# Side-chain edits in an antibody Fv against a DUF433 protein

The target was a bacterial DUF433 domain-containing protein: MVQPNLIIRDHEILGGTPVFAGTRVPVQTLFDYLEGGYSLQEFLDDFPTVHRDQAVGVLEQLKQMLLTQPV

The starting Fv, with VH and VL each numbered sequentially, was: VH: QVQLVQSGAEVKKPGSSVKVSCKASGGSFANRVLSWVRQAPGQGLEYLGEVIPKIQSTNYNKKFKGRVTITADKSTSTAYMELSSLRSEDTAVYYCARLDNDDNDSEYAEQYWGQGTMVTVSS VL: DVVMTQSPLSLPVTLGQPASISCRSSQSLRLSPDDTQLNWFQQRPGQSPRRLIYKVSNRDSGVPDRFSGSGSGTDFTLKISRVEAEDVGVYYCMQDLNFPATFGQGTKLEIK

In silico complex, binder last:
Amino acid sequence: MVQPNLIIRDHEILGGTPVFAGTRVPVQTLFDYLEGGYSLQEFLDDFPTVHRDQAVGVLEQLKQMLLTQPV
Amino acid sequence: QVQLVQSGAEVKKPGSSVKVSCKASGGSFANRVLSWVRQAPGQGLEYLGEVIPKIQSTNYNKKFKGRVTITADKSTSTAYMELSSLRSEDTAVYYCARLDNDDNDSEYAEQYWGQGTMVTVSS
Amino acid sequence: DVVMTQSPLSLPVTLGQPASISCRSSQSLRLSPDDTQLNWFQQRPGQSPRRLIYKVSNRDSGVPDRFSGSGSGTDFTLKISRVEAEDVGVYYCMQDLNFPATFGQGTKLEIK
Repeated sequence: MVQPNLIIRDHEILGGTPVFAGTRVPVQTLFDYLEGGYSLQEFLDDFPTVHRDQAVGVLEQLKQMLLTQPV
Repeated sequence: QVQLVQSGAEVKKPGSSVKVSCKASGGSFANRVLSWVRQAPGQGLEYLGEVIPKIQSTNYNKKFKGRVTITADKSTSTAYMELSSLRSEDTAVYYCARLDNDDNDSEYAEQYWGQGTMVTVSS
Repeated sequence: DVVMTQSPLSLPVTLGQPASISCRSSQSLRLSPDDTQLNWFQQRPGQSPRRLIYKVSNRDSGVPDRFSGSGSGTDFTLKISRVEAEDVGVYYCMQDLNFPATFGQGTKLEIK
């Protein structure tokens, strides 16, 4: 199935910082939450403009990159 | 009722530093952006920077060339803004604010402002 | 930085008459179809600023319905349908799409 566009890099939005599409929320913020010991649900509660499918989608893309890398 | 209460007025000499506190009470502190804004006498509003206290994530207006440092202490629900290498043009009222505009739940349309802290820089 | 330009800068108004303040941004403030990052603030004499309107047209809690916002893209308007004595102060538009957030120069509303 077609994956939605999850991340936007637009110099007119936070100077080109990668954000979740349709939001001003940096993708980095999701990782800061997880690395800080907070759950995905806590991130979504604190940034409700980000839909769960967007956040999970970013995690799935990272997972694919890591699991499909050549030896 | 959420309140933001700032530290008192300060008179400083050029070249010194000032640290303004902003204590939150009556509501959540750590999970939203806390902003710092200033207003020179008779002038408009100018954005300094912001912090997300929960993750200590900061962003600073580059106009200040690294002179601004914003920190937060979750255990005391207090944020701090420090401005170093003070100049006379830094004389202003400094505000902390929380300006949520999320339409998605009970926190949409919430705003809170500190009462302002006058910082006067003079010899 | 995004430049926000207000007009007029001084606005004397007769009590009970309408008032209109314009704001123009140097770039589009549209984030998504339903989300344009333009806000309006009021600062009464001697007080902290207060947000009146967010996302172009949404009134903050406790803001009277005589205040309304409109516009799109780069051109925005704040209207007061009937000015009251308590409306005296300075009005600022502000964008927070591109960091740092920036404010217009302010429009001083006075009763004549």

All structures and changes in binding described here came from computation, not experiment.

## CDR-H2 and the VL loops

The first mutant, VH I55H in CDR-H2, scored far below the starting design. The isoleucine had rested against target D32, Y33 and Y38, whereas with histidine the complex could not be modelled reliably. A branched hydrocarbon probably suited the two tyrosines better than a polar ring did.

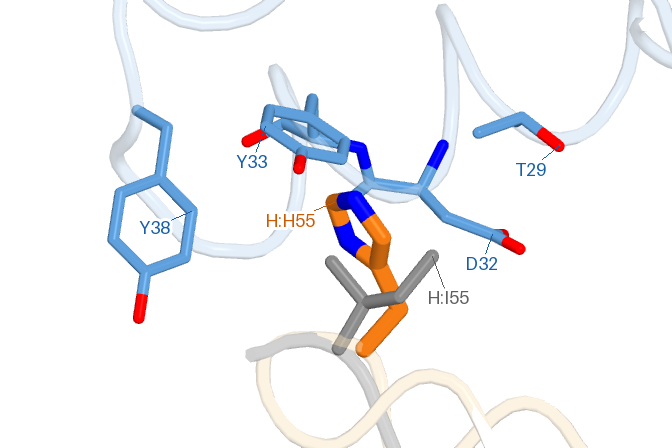
VH I55H, overlaid on the earlier design's pose, is shown by target T29, D32, Y33 and Y38, with the old side chain gray, the new one orange and target residues blue. Each close-up shows one of several predicted models, with close polar atoms joined by dashes; the description keeps to bonds found in a majority of the models.

VL L97Y, in CDR-L3, also fell far below the start. The leucine had lain against target I13 and R24 while its backbone hydrogen-bonded to that of target L14. The mutant had no trustworthy pose, so it could only be inferred that tyrosine was too bulky for a spot where the backbones came so close.

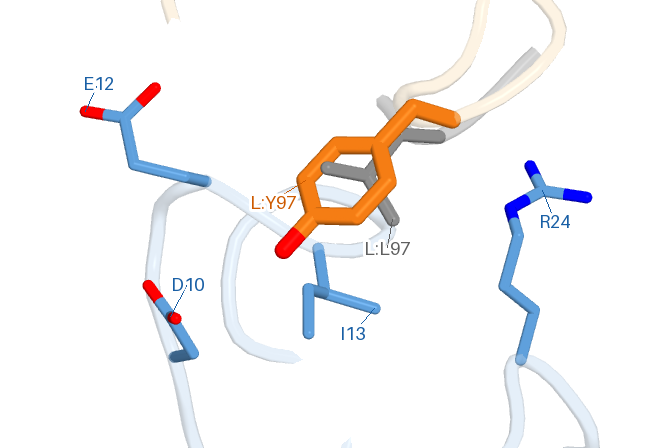
VL L97Y is shown with target D10, E12, I13 and R24.

With VL S32N, in CDR-L1, the modelled interface improved. Serine had only grazed target G22, but asparagine formed a hydrogen bond to its backbone, presumably because the longer side chain could span the gap. This mutant became the running best.

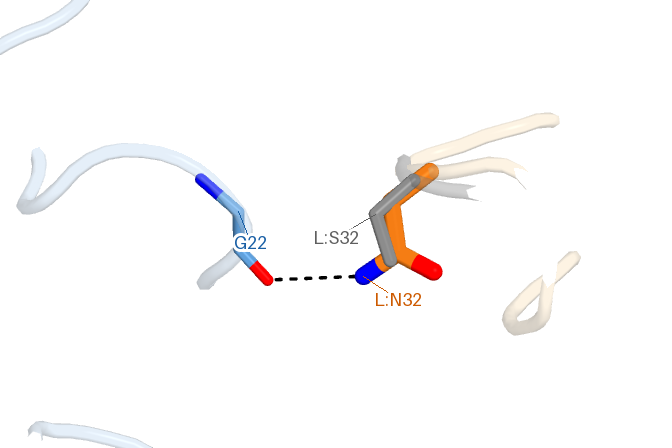
VL S32N is shown beside target G22.

## VH near target D46 and P48

VH D105P, in CDR-H3, scored above the running best and was carried forward. The aspartate had made no lasting contact, whereas proline settled against target P48. Nearby, VH D103 gained a salt bridge to target R24, contact with V25 and a hydrogen bond to T49. Proline restricts backbone motion, so it may have shaped the loop as well as adding nonpolar surface.

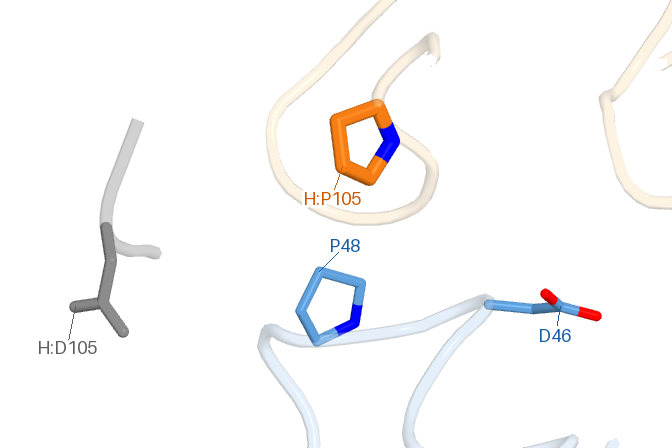
VH D105P is shown with target D46 and P48, the old binder overlaid on the new pose.

The modelled interface deteriorated with VH N31Y, in CDR-H1. Asparagine had touched and hydrogen-bonded to target D46, but tyrosine found no stable partner. VH R32 picked up contacts with D46, while VH D103 lost those it had just gained, suggesting that the large ring disturbed more than its own site.

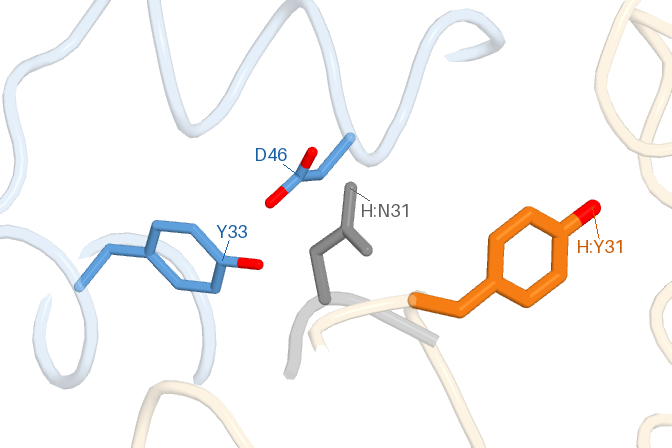
VH N31Y is shown with target Y33 and D46.

## The target loop from H11 to G15

VL Q27L, in CDR-L1, scored far below the running best. Leucine still lay against target E12 but could not replace glutamine's hydrogen bond to the E12 backbone. A new bond from VH D103 to the backbone of target R24 did not compensate. Position 27 appeared to need a polar group, since contact alone was not enough.

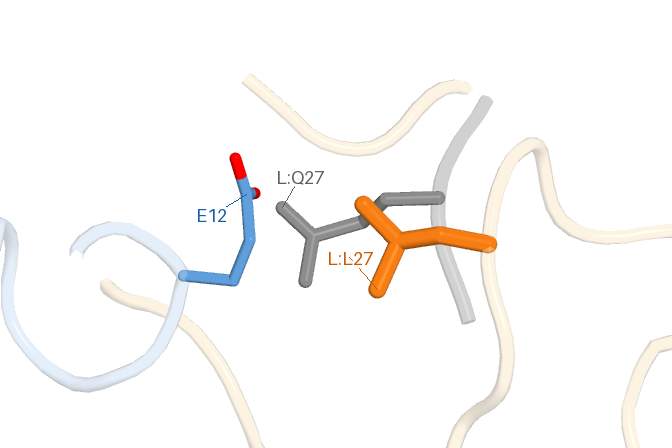
VL Q27L is shown beside target E12.

VL N98H, in CDR-L3, made the modelled interface deteriorate sharply. Asparagine had hydrogen-bonded to the backbone of target H11, E12, L14 and G15, and histidine gave no dependable pose. A compact amide can both donate and accept hydrogen bonds, and it probably fitted this loop in a way the ring could not.

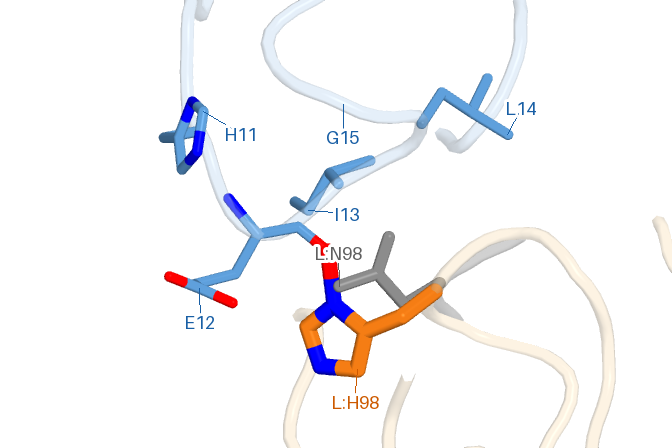
VL N98H is shown with the target loop from H11 to G15.

The double mutant VH I55E/VL L97Y came in far below the running best. It could not be placed reliably, leaving unknown the fate of the isoleucine's contacts with target D32, Y33 and Y38 and the leucine's with I13, L14 and R24. Target D32 may have repelled the glutamate, but VL L97Y had already done badly alone, so the cost of VH I55E could not be judged.

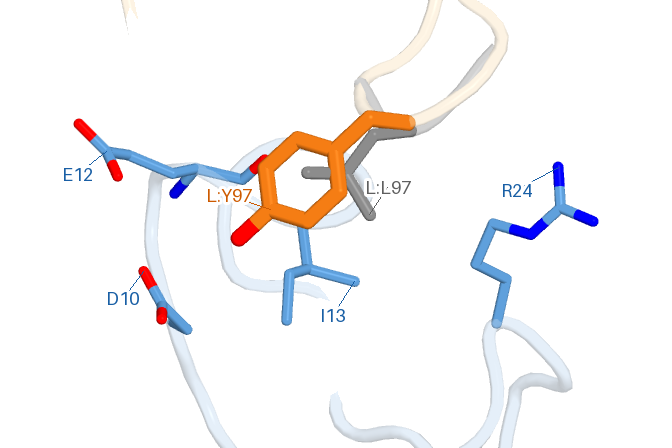
VL L97Y is shown with target D10, E12, I13 and R24, the mutant overlaid on the earlier design's pose.

## Target R24 and the surfaces on either side

VH D103H, in CDR-H3, scored about level with the running best and was not kept. Histidine traded aspartate's contacts with target R24, V25 and T49 for a hydrogen bond to the backbone of target D46, and VL Q37 lost a bond to R24. The aspartate's salt bridge to R24 thus seemed replaceable.

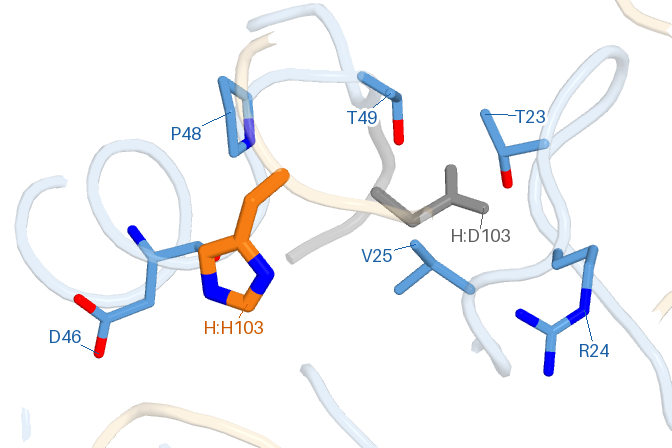
VH D103H is shown with target R24, V25, D46 and T49.

With VH D103K/VL L31Y, the modelled interface deteriorated greatly. Lysine gave up the aspartate's contacts and only brushed target F47. In CDR-L1, tyrosine kept leucine's contacts with target I13, G22, T23 and R24, reached I8, and bonded to the G22 and T23 backbone. However, VL L97 left R24, and VL Q27 exchanged its packing and backbone bond at target E12 for a side-chain bond. Either a positive charge near R24 or the tyrosine's bulk could have been responsible.

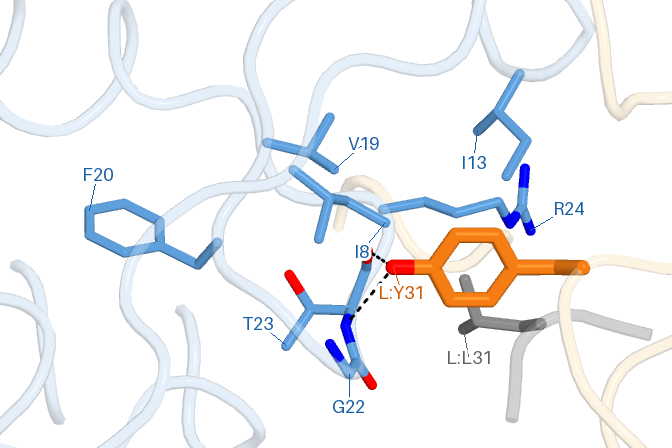
VL L31Y is shown with target I8, I13, G22, T23 and R24.

VH N31G/N104P left the modelled interface about as good as before, and the running best stood. Glycine lost the hydrogen bond to target D46, while proline, in CDR-H3, lost asparagine's bond to the D46 backbone and its contact with target F47. VH D103 also shed contacts with target R24, V25 and T49. The contacts did not explain why so much loss was tolerated.

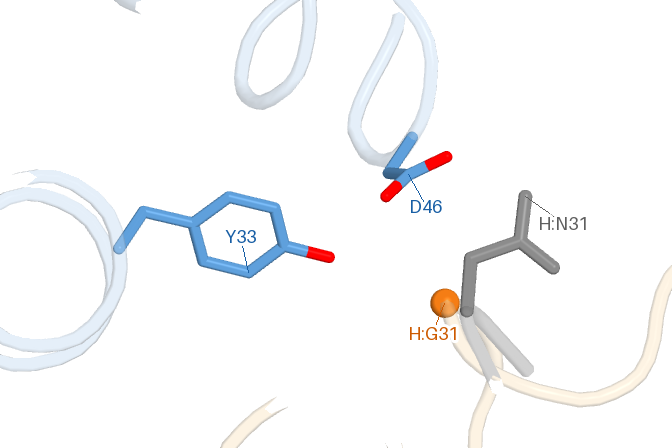
VH N31G is shown with target Y33 and D46.

VL N98R scored far below the running best. Arginine formed a salt bridge with target D10 and lay against E12 and I13, but asparagine's bonds to the loop backbone vanished. Although VL F99 gained contact with target L14, VL Q27 came away from E12 and VL L31 from R24. The new charge pair apparently could not make up for the lost fit.

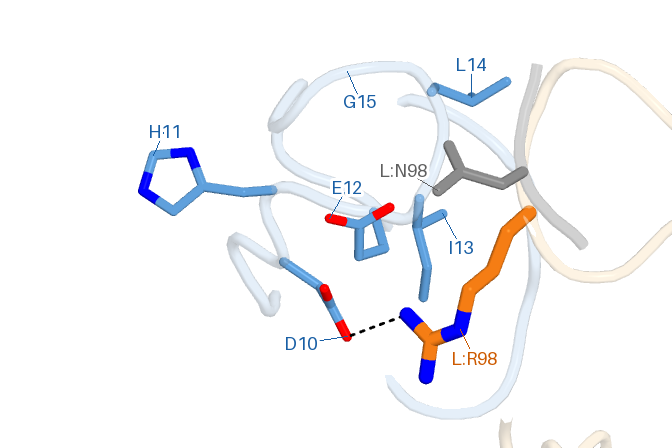
VL N98R is shown with target residues D10 to G15.

The modelled interface improved with VH A109G/VL D96N, which became the running best. VH position 109, in CDR-H3, had no persistent target contact before or after. In CDR-L3, position 96 kept its backbone hydrogen bond to target R24 but lost its salt bridge, while VH D103 gained a bond to the R24 backbone. Glycine may have let CDR-H3 adjust, or a neutral amide may have been easier to bury than a charge, but neither edit was tested alone.

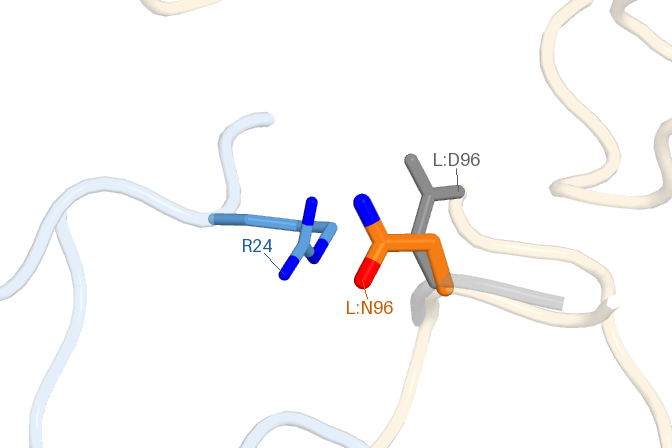
VL D96N is shown beside target R24.

VH I55L/D102T scored below this new running best. Leucine kept contact with target D32 and Y33 but not Y38, which also lost its hydrogen bond to the framework residue VH K74. In CDR-H3, position 102 only skimmed the target with either side chain. The losses at Y38 hinted that isoleucine's branching mattered, although the threonine could also have contributed.

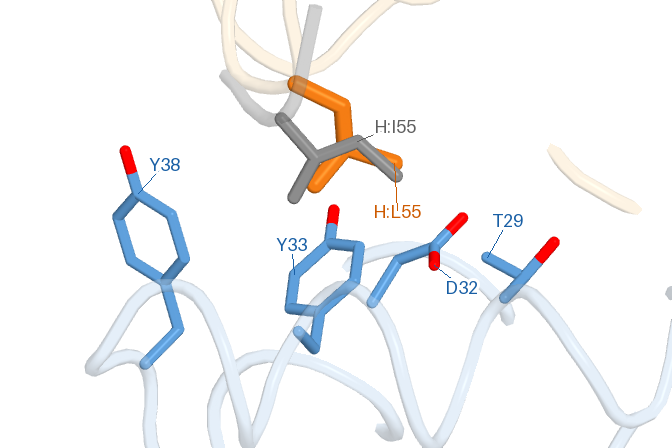
VH I55L is shown with target T29, D32, Y33 and Y38.

The modelled interface also deteriorated with VH N104G/VL N96D. Glycine lost asparagine's bond to the backbone of target D46 and its close contact with F47. VH D103 lost hydrogen bonds to target R24 and T49, and VH P105 slipped off P48. The restored VL aspartate kept its backbone bond to R24. A looser CDR-H3 was a plausible cause, but could not be separated from the returning charge.

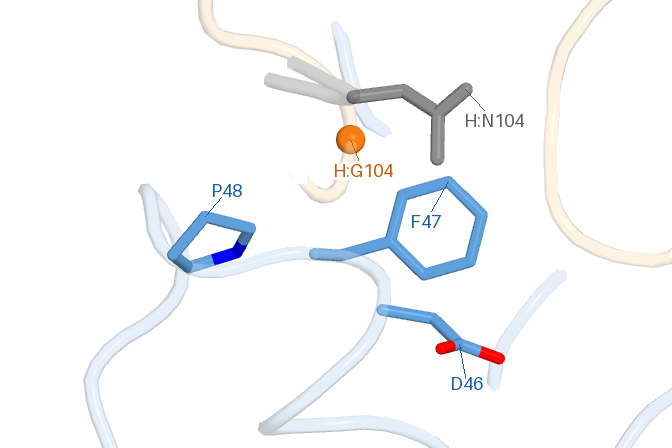
VH N104G is shown with target D46, F47 and P48.

## VL around target E12

VL S28Y/N98F scored far below the running best. The CDR-L1 serine had scarcely reached target E12, whereas the asparagine had bonded to the backbone of target H11, L14 and G15. No reliable pose emerged. Phenylalanine's side chain cannot form those bonds, making it the likelier cause, though the pairing left this unproven.

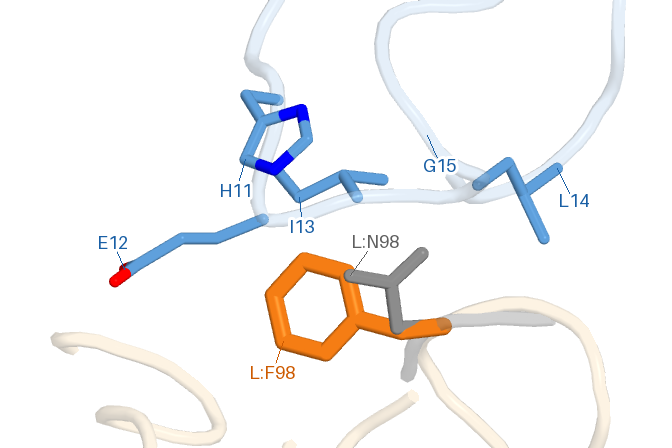
VL N98F is shown with target H11 to G15, the mutant overlaid on the earlier design's pose.

When VL N98H was tried on the updated running best, the modelled interface again deteriorated sharply. This time a pose was obtained, in which histidine touched target E12 and bonded to its backbone. The bonds to target H11, L14 and G15 were gone, as was that from VL Q27 to E12, suggesting that polarity without the matching geometry was insufficient.

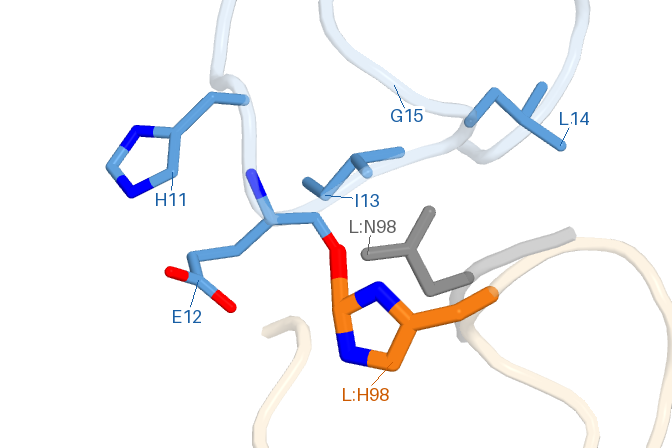
VL N98H is shown with target H11, E12, I13, L14 and G15.

VL N98I likewise landed far below the running best. Isoleucine lay against target E12 and I13 with none of asparagine's hydrogen bonds. VL F99 gained contact with target L14, but VL Q27 lost hold of E12 and VL L97 lost its backbone bond to L14. The asparagine therefore seemed to position the target loop for neighboring binder residues too.

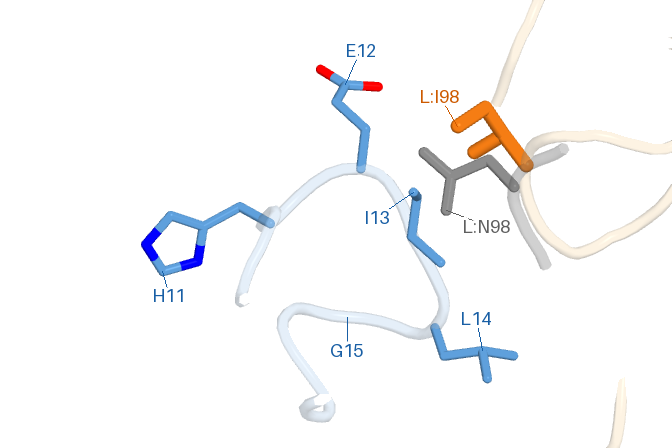
VL N98I is shown with the target loop from H11 to G15.

## The whole interface

The best design overall carried VH D105P/A109G and VL S32N/D96N, and it scored far above the start in predicted binding.

Its sequence was: VH: QVQLVQSGAEVKKPGSSVKVSCKASGGSFANRVLSWVRQAPGQGLEYLGEVIPKIQSTNYNKKFKGRVTITADKSTSTAYMELSSLRSEDTAVYYCARLDNDDNPSEYGEQYWGQGTMVTVSS VL: DVVMTQSPLSLPVTLGQPASISCRSSQSLRLNPDDTQLNWFQQRPGQSPRRLIYKVSNRDSGVPDRFSGSGSGTDFTLKISRVEAEDVGVYYCMQNLNFPATFGQGTKLEIK

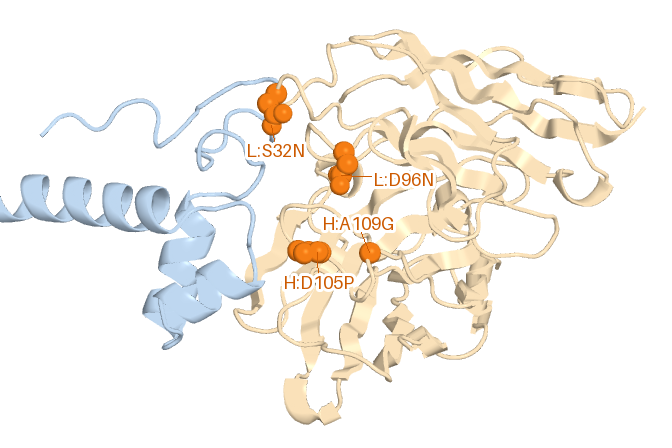
The final complex is shown with the target pale blue, the binder pale orange and the side chains that differ from the start as orange spheres.

The predictions most clearly favored hydrogen bonds to the target backbone from H11 to G15, made by asparagine at VL 98 and glutamine at VL 27. They also favored aliphatic side chains of a particular shape: leucine at VL 97 against target I13 and R24, and isoleucine at VH 55 against target Y33 and Y38. Gains came from asparagine at VL 32 near target G22, proline at VH 105 against target P48, and the pairing of VH G109 with a neutral VL N96. VH 103 was more forgiving, accepting aspartate or histidine.

The predictions disfavored aromatic, long charged or hydrophobic replacements at VL 98, leucine at VL 27, and the rings tried at VL 97, VH 55 and VH 31. Above all, they favored preserving the bonds to the target loop's backbone, since no mutant that traded them for a salt bridge or extra packing came close to the running best.